Client: My target is the RNA polymerase sigma factor 70 region 4 type 2 domain-containing protein from Brevundimonas sp.: MTTPKSRPKRRRARSSADVLKAAILRLPTNLRDVFVLHRFGGLTYGEIGSHLGIAPDAAEAAFATALARLARTVRICEE

The starting binder is an antibody Fv: VH: QVQLQESGPGLVKPSETLSLTCTVSGFSLTSYPMHWVRQAPGKGLEWLGVIIHGGRTFYNTPFTSRLTISVDTSKNQFSLKLSSVTAADTAVYYCARRERSVIIHWGQGTLVTVSS VL: EIVLTQSPDFQSVTPKEKVTITCRASQSVGKSLHWYQQKPDQSPKLLIKHASESVSGIPSRFSGSGSGTDFTLTINSLEAEDAATYYCQQFWESSQTFGQGTKLEIK

In silico complex, binder last:
């Protein structure tokens, strides 16, 4: 008696894009909002600042912080 | 391919409203910030304003009381209205598309003359 | 509001020379400054983005440098087709501005 259904349950492979998307979603809201508006929305730091009620240099600092966190997360996952 | 074409009257009388239309193709108008920039004959580029996603506008300070920028997505049209014009508003008017914080795609420009 | 002041306003140049154009911002704009070229009767064309990043299709003789308030566009070994007006533009604040322009002519 042979049963051909012994195939192990396959885990979904994570691409670099999937890792990055998950990391963006886990950012603190204040960092994620700035990152998404700047990187994907194409907004200047002044436009982001007007939208979120912060100064442009605060938006720049938040973007830099978000980028550093994302780079660390992606590097850890690239083992 | 991305295309931008300005159209409108070549001549506008002082005190009237200048109205221009930018007709776009090759992209979704609501997906990219859209700019108006003008250039008086023999002078430099002057940024007028932008409309970003969600319909929010930002205008150059001297124009905040006279300038309206809008979109009509059903016609793929991006528009400028400038009220109470004078001879100082004579210029070539460009529409332009921003991509990733950079203005890359420009229309050919259209000359508007304000004269009695 | 941020004012961009270019220098010089005008320069007559000889082919093969190195040309330097400066742009000074009235307050820091970080690296949110772009350079455009405009030839007579043409729309502006992007040359350099984010102060120093190259743009596809632009000759390598064009380079940019600077951050904060002081920026430089350099043309290494000028060519005749580089006769044009050059503009800096800041993308830091929501009310954007251009410099007044620098016109280059071939001597």
């Amino acid at each position: 008696m042979t049963t051909p259904k012994s195939r192990p349950k396959r885990r979904r492979a994570r691409s670099s894009a999937d890792v990055l998307k998950a990391a963006i979603l886990r950012l603190p809201t204040n960092l994620r909002d700035v990152f998404v508006l700047h990187r994907f929305g194409g907004l200047t730091y002044g436009e982001i600042g007007s939208h979120l009620g912060i100064a442009p240099d605060a938006a720049e600092a938040a973007f830099a912080t978000a980028l550093a966190r994302l780079a660390r997360t992606v590097r850890i996952c690239e083992e | 391919q991305v295309q931008l074409q300005e159209s409108g009257p070549g001549l506008v009388k002082p005190s009237e409203t200048l109205s221009l239309t930018c007709t776009v193709s090759g992209f979704s108008l609501t997906s990219y910030p859209m700019h108006w920039v003008r250039q008086a004959p023999g002078k430099g580029l002057e940024w007028l304003g932008v409309i970003i996603h969600g319909g929010r506008t930002f205008y150059n300070t001297p124009f905040t009381s006279r300038l309206t920028i809008s979109v009509d997505t059903s016609k793929n049209q991006f528009s400028l209205k400038l009220s109470s014009v004078t001879a100082a508003d004579t210029a070539v008017y460009y529409c332009a598309r921003r991509e990733r914080s950079v203005i890359i795609h420009w229309g050919q420009g259209t000359l508007v003359t304000v004269s009695s | 509001e941020i004012v961009l002041t270019q220098s010089p306003d005008f320069q007559s140049v000889t082919p093969k020379e190195k040309v330097t154009i400066t742009c000074r911002a009235s307050q820091s704009v970080g690296k949110s400054l772009h350079w455009y070229q405009q030839k007579p009767d043409q729309s502006p064309k992007l040359l350099i983005k984010h102060a120093s990043e190259s743009v596809s299709g632009i000759p390598s003789r064009f380079s940019g440098s600077g951050s904060g308030t002081d920026f430089t566009l350099t043309i290494n070994s000028l060519e005749a087709e580089d006769a044009a007006t050059y503009y800096c533009q800041q993308f830091w604040e929501s009310s954007q501005t251009f410099g007044q322009g620098t016109k280059l002519e071939i001597k």

Where do they meet?

Consultant: Mainly at target residues His38 to Glu60, where a short loop, Gly42 to Thr44, runs between helices. Numbering is sequential along each chain. Heavy Arg98 and light Gln96 engage target Glu47, heavy Ile52 rests on target Leu43, and light Trp92 lies against target Tyr45, Pro56, Asp57 and Glu60. All structures and binding effects here come from a prediction model, not a laboratory test.

Client: With that design as the reference, what does heavy Ser101Tyr do in CDR-H3?

Consultant: Predicted affinity stays about level. Serine only grazes target His38, Gly42 and Leu43, whereas tyrosine packs against all three and hydrogen-bonds to the His38 backbone. However, light Trp92 and Glu93 lose backbone hydrogen bonds to target Tyr45 and Thr44 respectively, which may cancel the benefit.

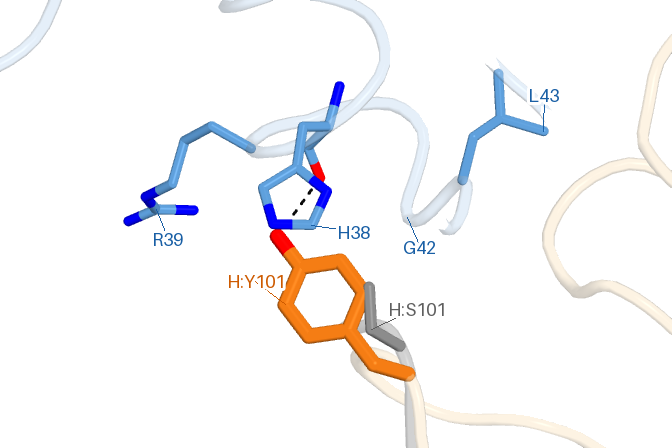
Heavy Ser101Tyr, with the old side chain gray, the new one orange, and target His38, Arg39, Gly42 and Leu43 blue. Only one of the repeated predictions is pictured each time, with dashes for its possible hydrogen bonds; the text follows the consensus of the predictions, so the two can differ.

Client: And light Ser32Gly, in CDR-L1?

Consultant: No real change in binding is predicted. Removing the side chain gives up a faint contact with target Tyr45, which probably contributes little.

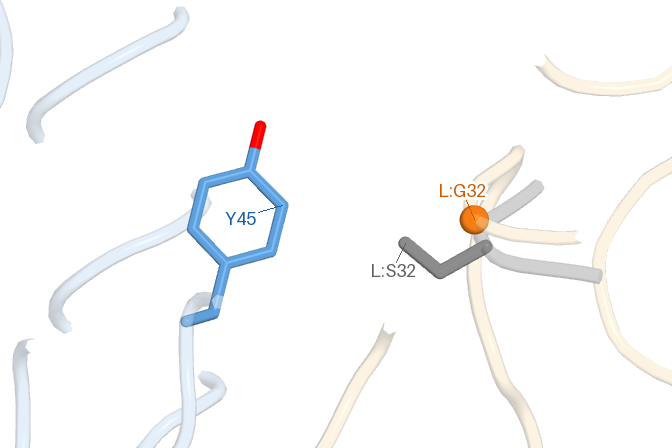
Light Ser32Gly beside target Tyr45.

Client: What about heavy Arg98Ser, in CDR-H3?

Consultant: It is predicted to weaken binding. Arginine forms a salt bridge with target Glu47 and a hydrogen bond to the target Gly42 backbone. This design cannot be placed reliably, but a short, neutral serine presumably cannot replace those links.

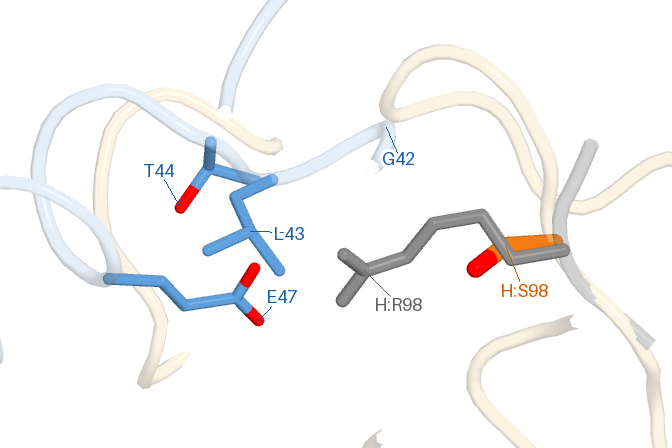
Heavy Arg98Ser laid onto the reference pose, with target Gly42, Leu43, Thr44 and Glu47.

Client: How does light Lys31Arg fare?

Consultant: It is expected to make little difference. Neither positive side chain holds a steady target contact from this CDR-L1 position. Light Trp92 loses its backbone bond to target Tyr45, at no evident cost.

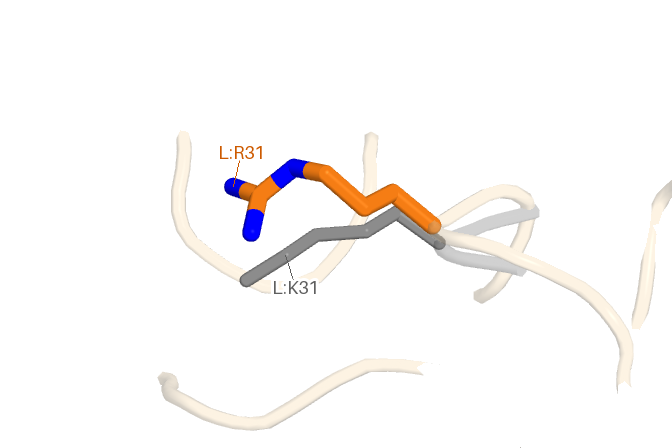
Light Lys31Arg, with no target residue near enough to draw.

Client: And light Gln96Val, in CDR-L3?

Consultant: That mutation is a predicted loss. The glutamine amide hydrogen-bonds to target Glu47, which valine's nonpolar side chain cannot do. That is the likely cause, though the new pose is uncertain.

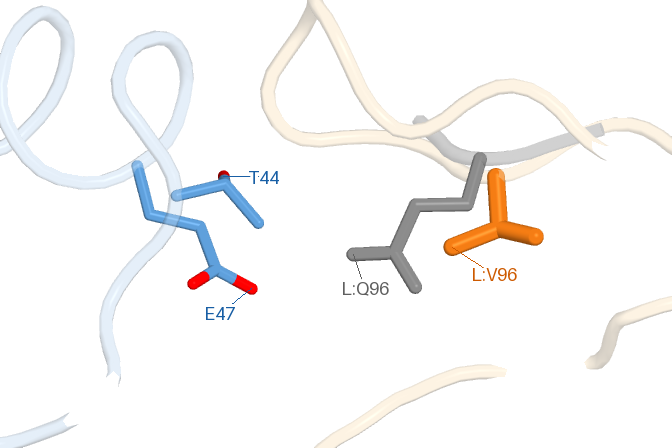
Light Gln96Val with target Thr44 and Glu47.

Client: What happens with light Gly30Ser?

Consultant: Predicted affinity increases, and this design becomes the reference. Glycine in CDR-L1 scarcely reaches target Glu60, while serine hydrogen-bonds to it. A hydroxyl suits a carboxylate, and the new bond seems to outweigh the loss of the backbone bonds from light Trp92 and Glu93 to target Tyr45 and Thr44.

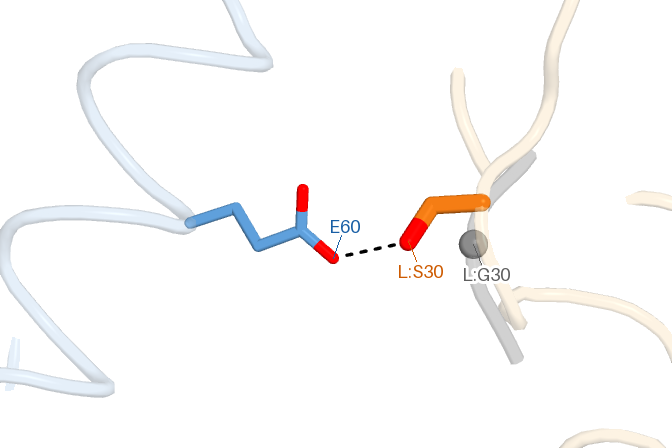
Light Gly30Ser beside target Glu60.

Client: What does heavy Ser101Tyr do on this reference?

Consultant: Again, predicted binding hardly moves. Tyrosine turns glancing contacts into packing with target His38, Gly42 and Leu43, and bonds to the His38 backbone. Nothing is lost elsewhere this time, so the earlier trade-off cannot be the whole explanation.

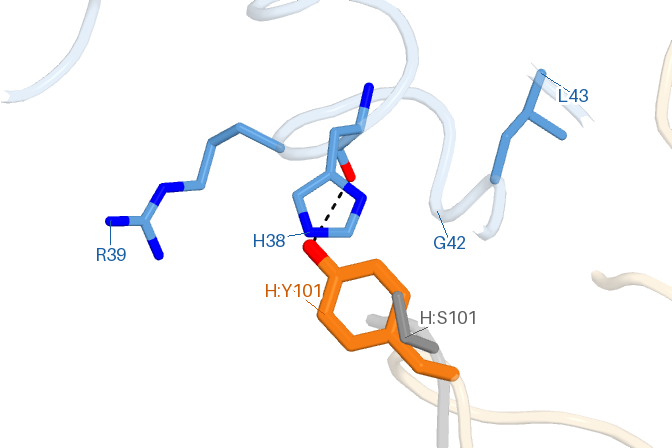
Heavy Ser101Tyr with target His38, Arg39, Gly42 and Leu43.

Client: And light Ser94Leu, in CDR-L3?

Consultant: It is expected neither to help nor to hurt. Serine rests on target Glu47, and the larger leucine also covers target Gly46 and Ser50. Heavy Arg56 switches from packing against that Ser50 to hydrogen-bonding with it. The wider coverage apparently adds little.

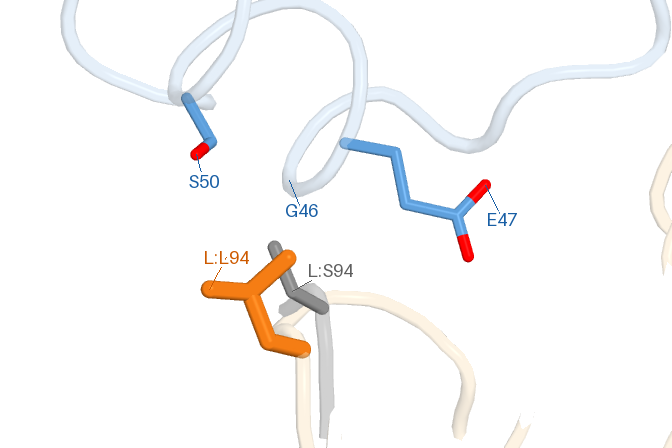
Light Ser94Leu with target Gly46, Glu47 and Ser50.

Client: What about heavy His53Leu, in CDR-H2?

Consultant: Predicted affinity is essentially unchanged. Histidine has no steady target contact in this reference, while leucine lies against target Gly41. A glycine may offer too little surface to reward a hydrophobic side chain.

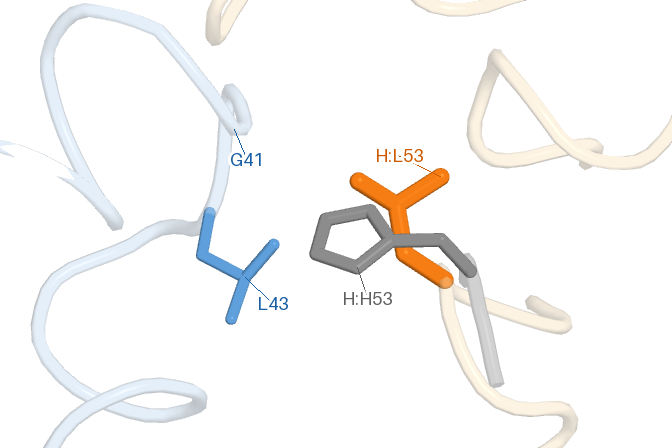
Heavy His53Leu near target Gly41 and Leu43.

Client: How does heavy Arg98Asn compare?

Consultant: It brings a large predicted loss. No dependable pose emerges, but asparagine lacks arginine's charge and reach, so it probably cannot link target Glu47 and the Gly42 backbone.

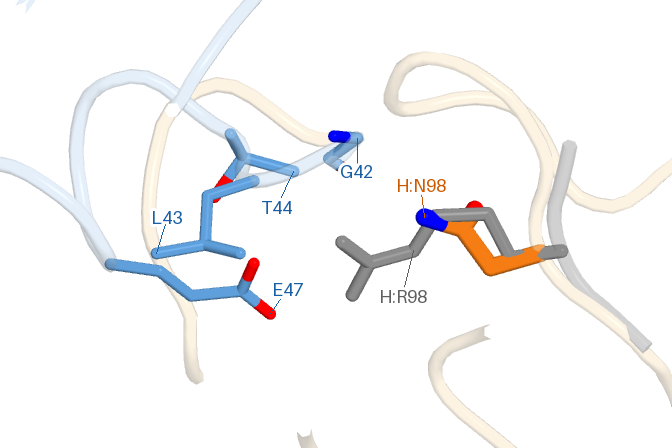
Heavy Arg98Asn laid onto the reference pose, with target Gly42, Leu43, Thr44 and Glu47.

Client: And light Ser32Tyr?

Consultant: This one is expected to hurt. The ring packs against target Tyr45, which serine only brushes. Since glycine is tolerated here, I infer that the space suits a small residue and that the added contact comes with crowding.

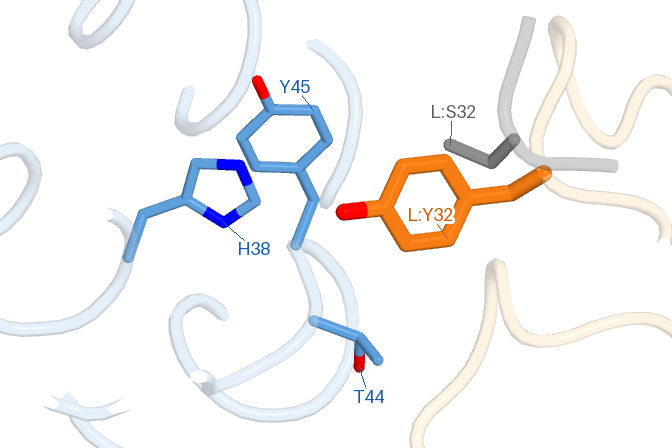
Light Ser32Tyr with target His38, Thr44 and Tyr45.

Client: What does light Phe91Asn do in CDR-L3?

Consultant: It is predicted to strengthen binding greatly, and it joins light Gly30Ser in the reference. Both side chains pack against target Thr44, so the contacts do not explain the difference. A compact amide may fit beside that polar threonine better than a bulky ring does.

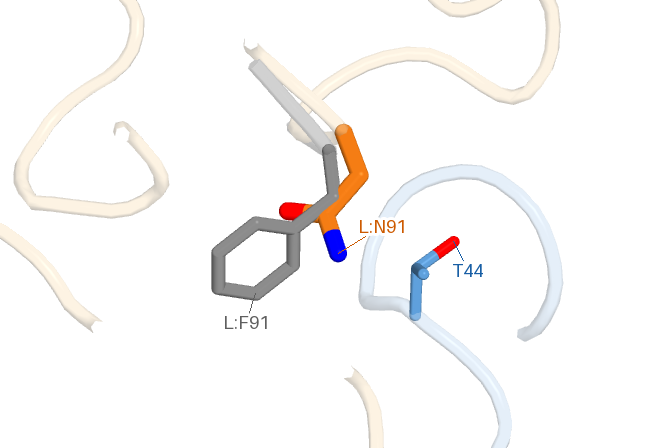
Light Phe91Asn beside target Thr44.

Client: What about light Ser32Phe?

Consultant: Predicted affinity decreases sharply. Serine's faint contact with target Tyr45 again becomes ring packing. Meanwhile, target Ser50 gains a hydrogen bond from light Ser94 and loses its packing with heavy Arg56. Rings with and without a hydroxyl both fare poorly, which suggests bulk is the problem.

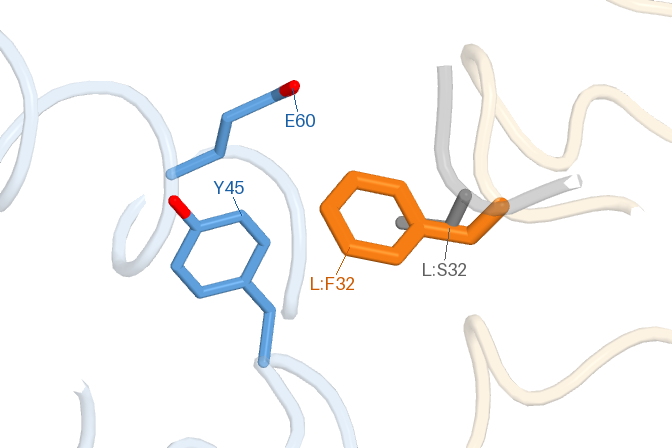
Light Ser32Phe with target Tyr45 and Glu60.

Client: And heavy Ile104Val?

Consultant: The prediction is about neutral. Neither residue keeps a target contact from this part of CDR-H3, so trimming one carbon probably leaves the interface undisturbed.

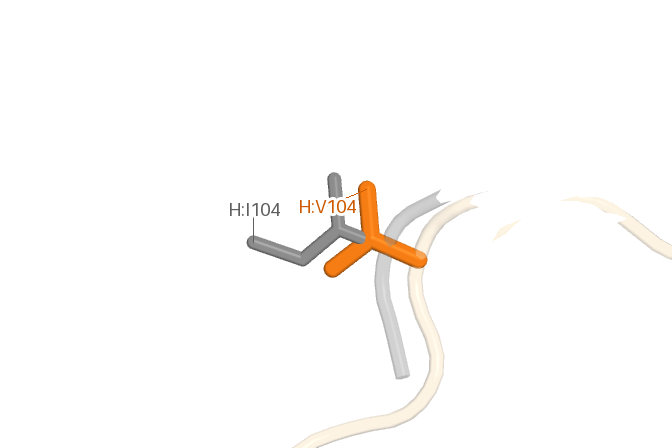
Heavy Ile104Val, with no target residue near enough to draw.

Client: How does heavy Ser101Gln fare?

Consultant: It gives a predicted gain and is carried into the reference. Serine skims target His38, Gly42, Leu43 and Thr44. Glutamine hydrogen-bonds to the backbones of target His38 and Leu43, and packs against His38, Gly42 and Thr44. Its flexible side chain, able to donate and accept hydrogen bonds, may suit this backbone better than tyrosine, which bonds only to His38. The tyrosine designs lack light Asn91, though, so the comparison is imperfect.

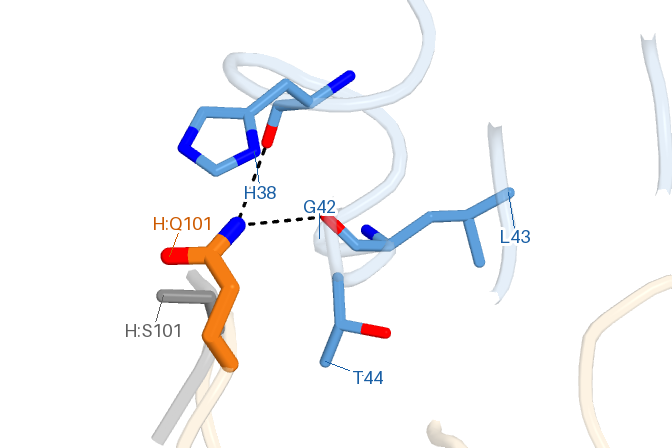
Heavy Ser101Gln with target His38, Gly42, Leu43 and Thr44.

Client: What does heavy Arg98Asn do in this setting?

Consultant: It is predicted to weaken binding severely. The links to target Glu47 and Gly42 disappear, the binder shifts, and asparagine merely grazes target Gly53. Heavy Gln101 also loses its bond to target Leu43, suggesting that arginine helps hold the binder in position.

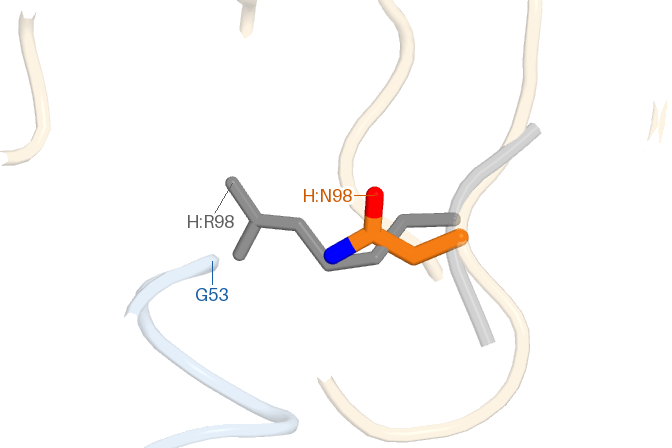
Heavy Arg98Asn with target Gly53, the old binder laid onto the new pose.

Client: Which design ranks highest overall?

Consultant: Light Gly30Ser + light Phe91Asn + heavy Ser101Gln, which has a confidently modelled interface and a large predicted gain over the start: VH: QVQLQESGPGLVKPSETLSLTCTVSGFSLTSYPMHWVRQAPGKGLEWLGVIIHGGRTFYNTPFTSRLTISVDTSKNQFSLKLSSVTAADTAVYYCARRERQVIIHWGQGTLVTVSS VL: EIVLTQSPDFQSVTPKEKVTITCRASQSVSKSLHWYQQKPDQSPKLLIKHASESVSGIPSRFSGSGSGTDFTLTINSLEAEDAATYYCQQNWESSQTFGQGTKLEIK

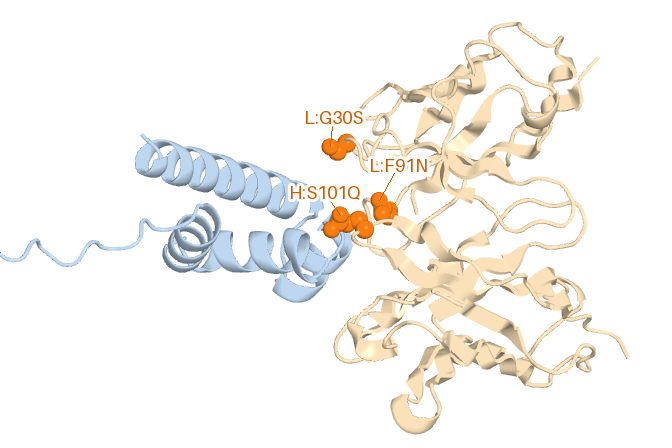
The whole final complex, with the target pale blue, the binder pale orange, and side chains that differ from the start as orange spheres.

Client: So what does this target want from a binder?

Consultant: The predictions favor well-placed polar partners for its acidic side chains and exposed backbone. That means a long, positive arginine at heavy 98 and a glutamine at light 96 for target Glu47, a serine hydroxyl at light 30 for target Glu60, and a glutamine at heavy 101 for the backbone of target His38 and Leu43. Beside target Thr44, they strongly prefer asparagine to phenylalanine at light 91.

Heavy Ile52, heavy Phe58 and light Trp92 supply the surrounding packing, though no mutation here tests them. The predictions argue against shorter, neutral residues at heavy 98, valine at light 96 and aromatic rings at light 32, which is best kept small. Extra packing alone, as with leucine at heavy 53 or light 94, is not expected to help.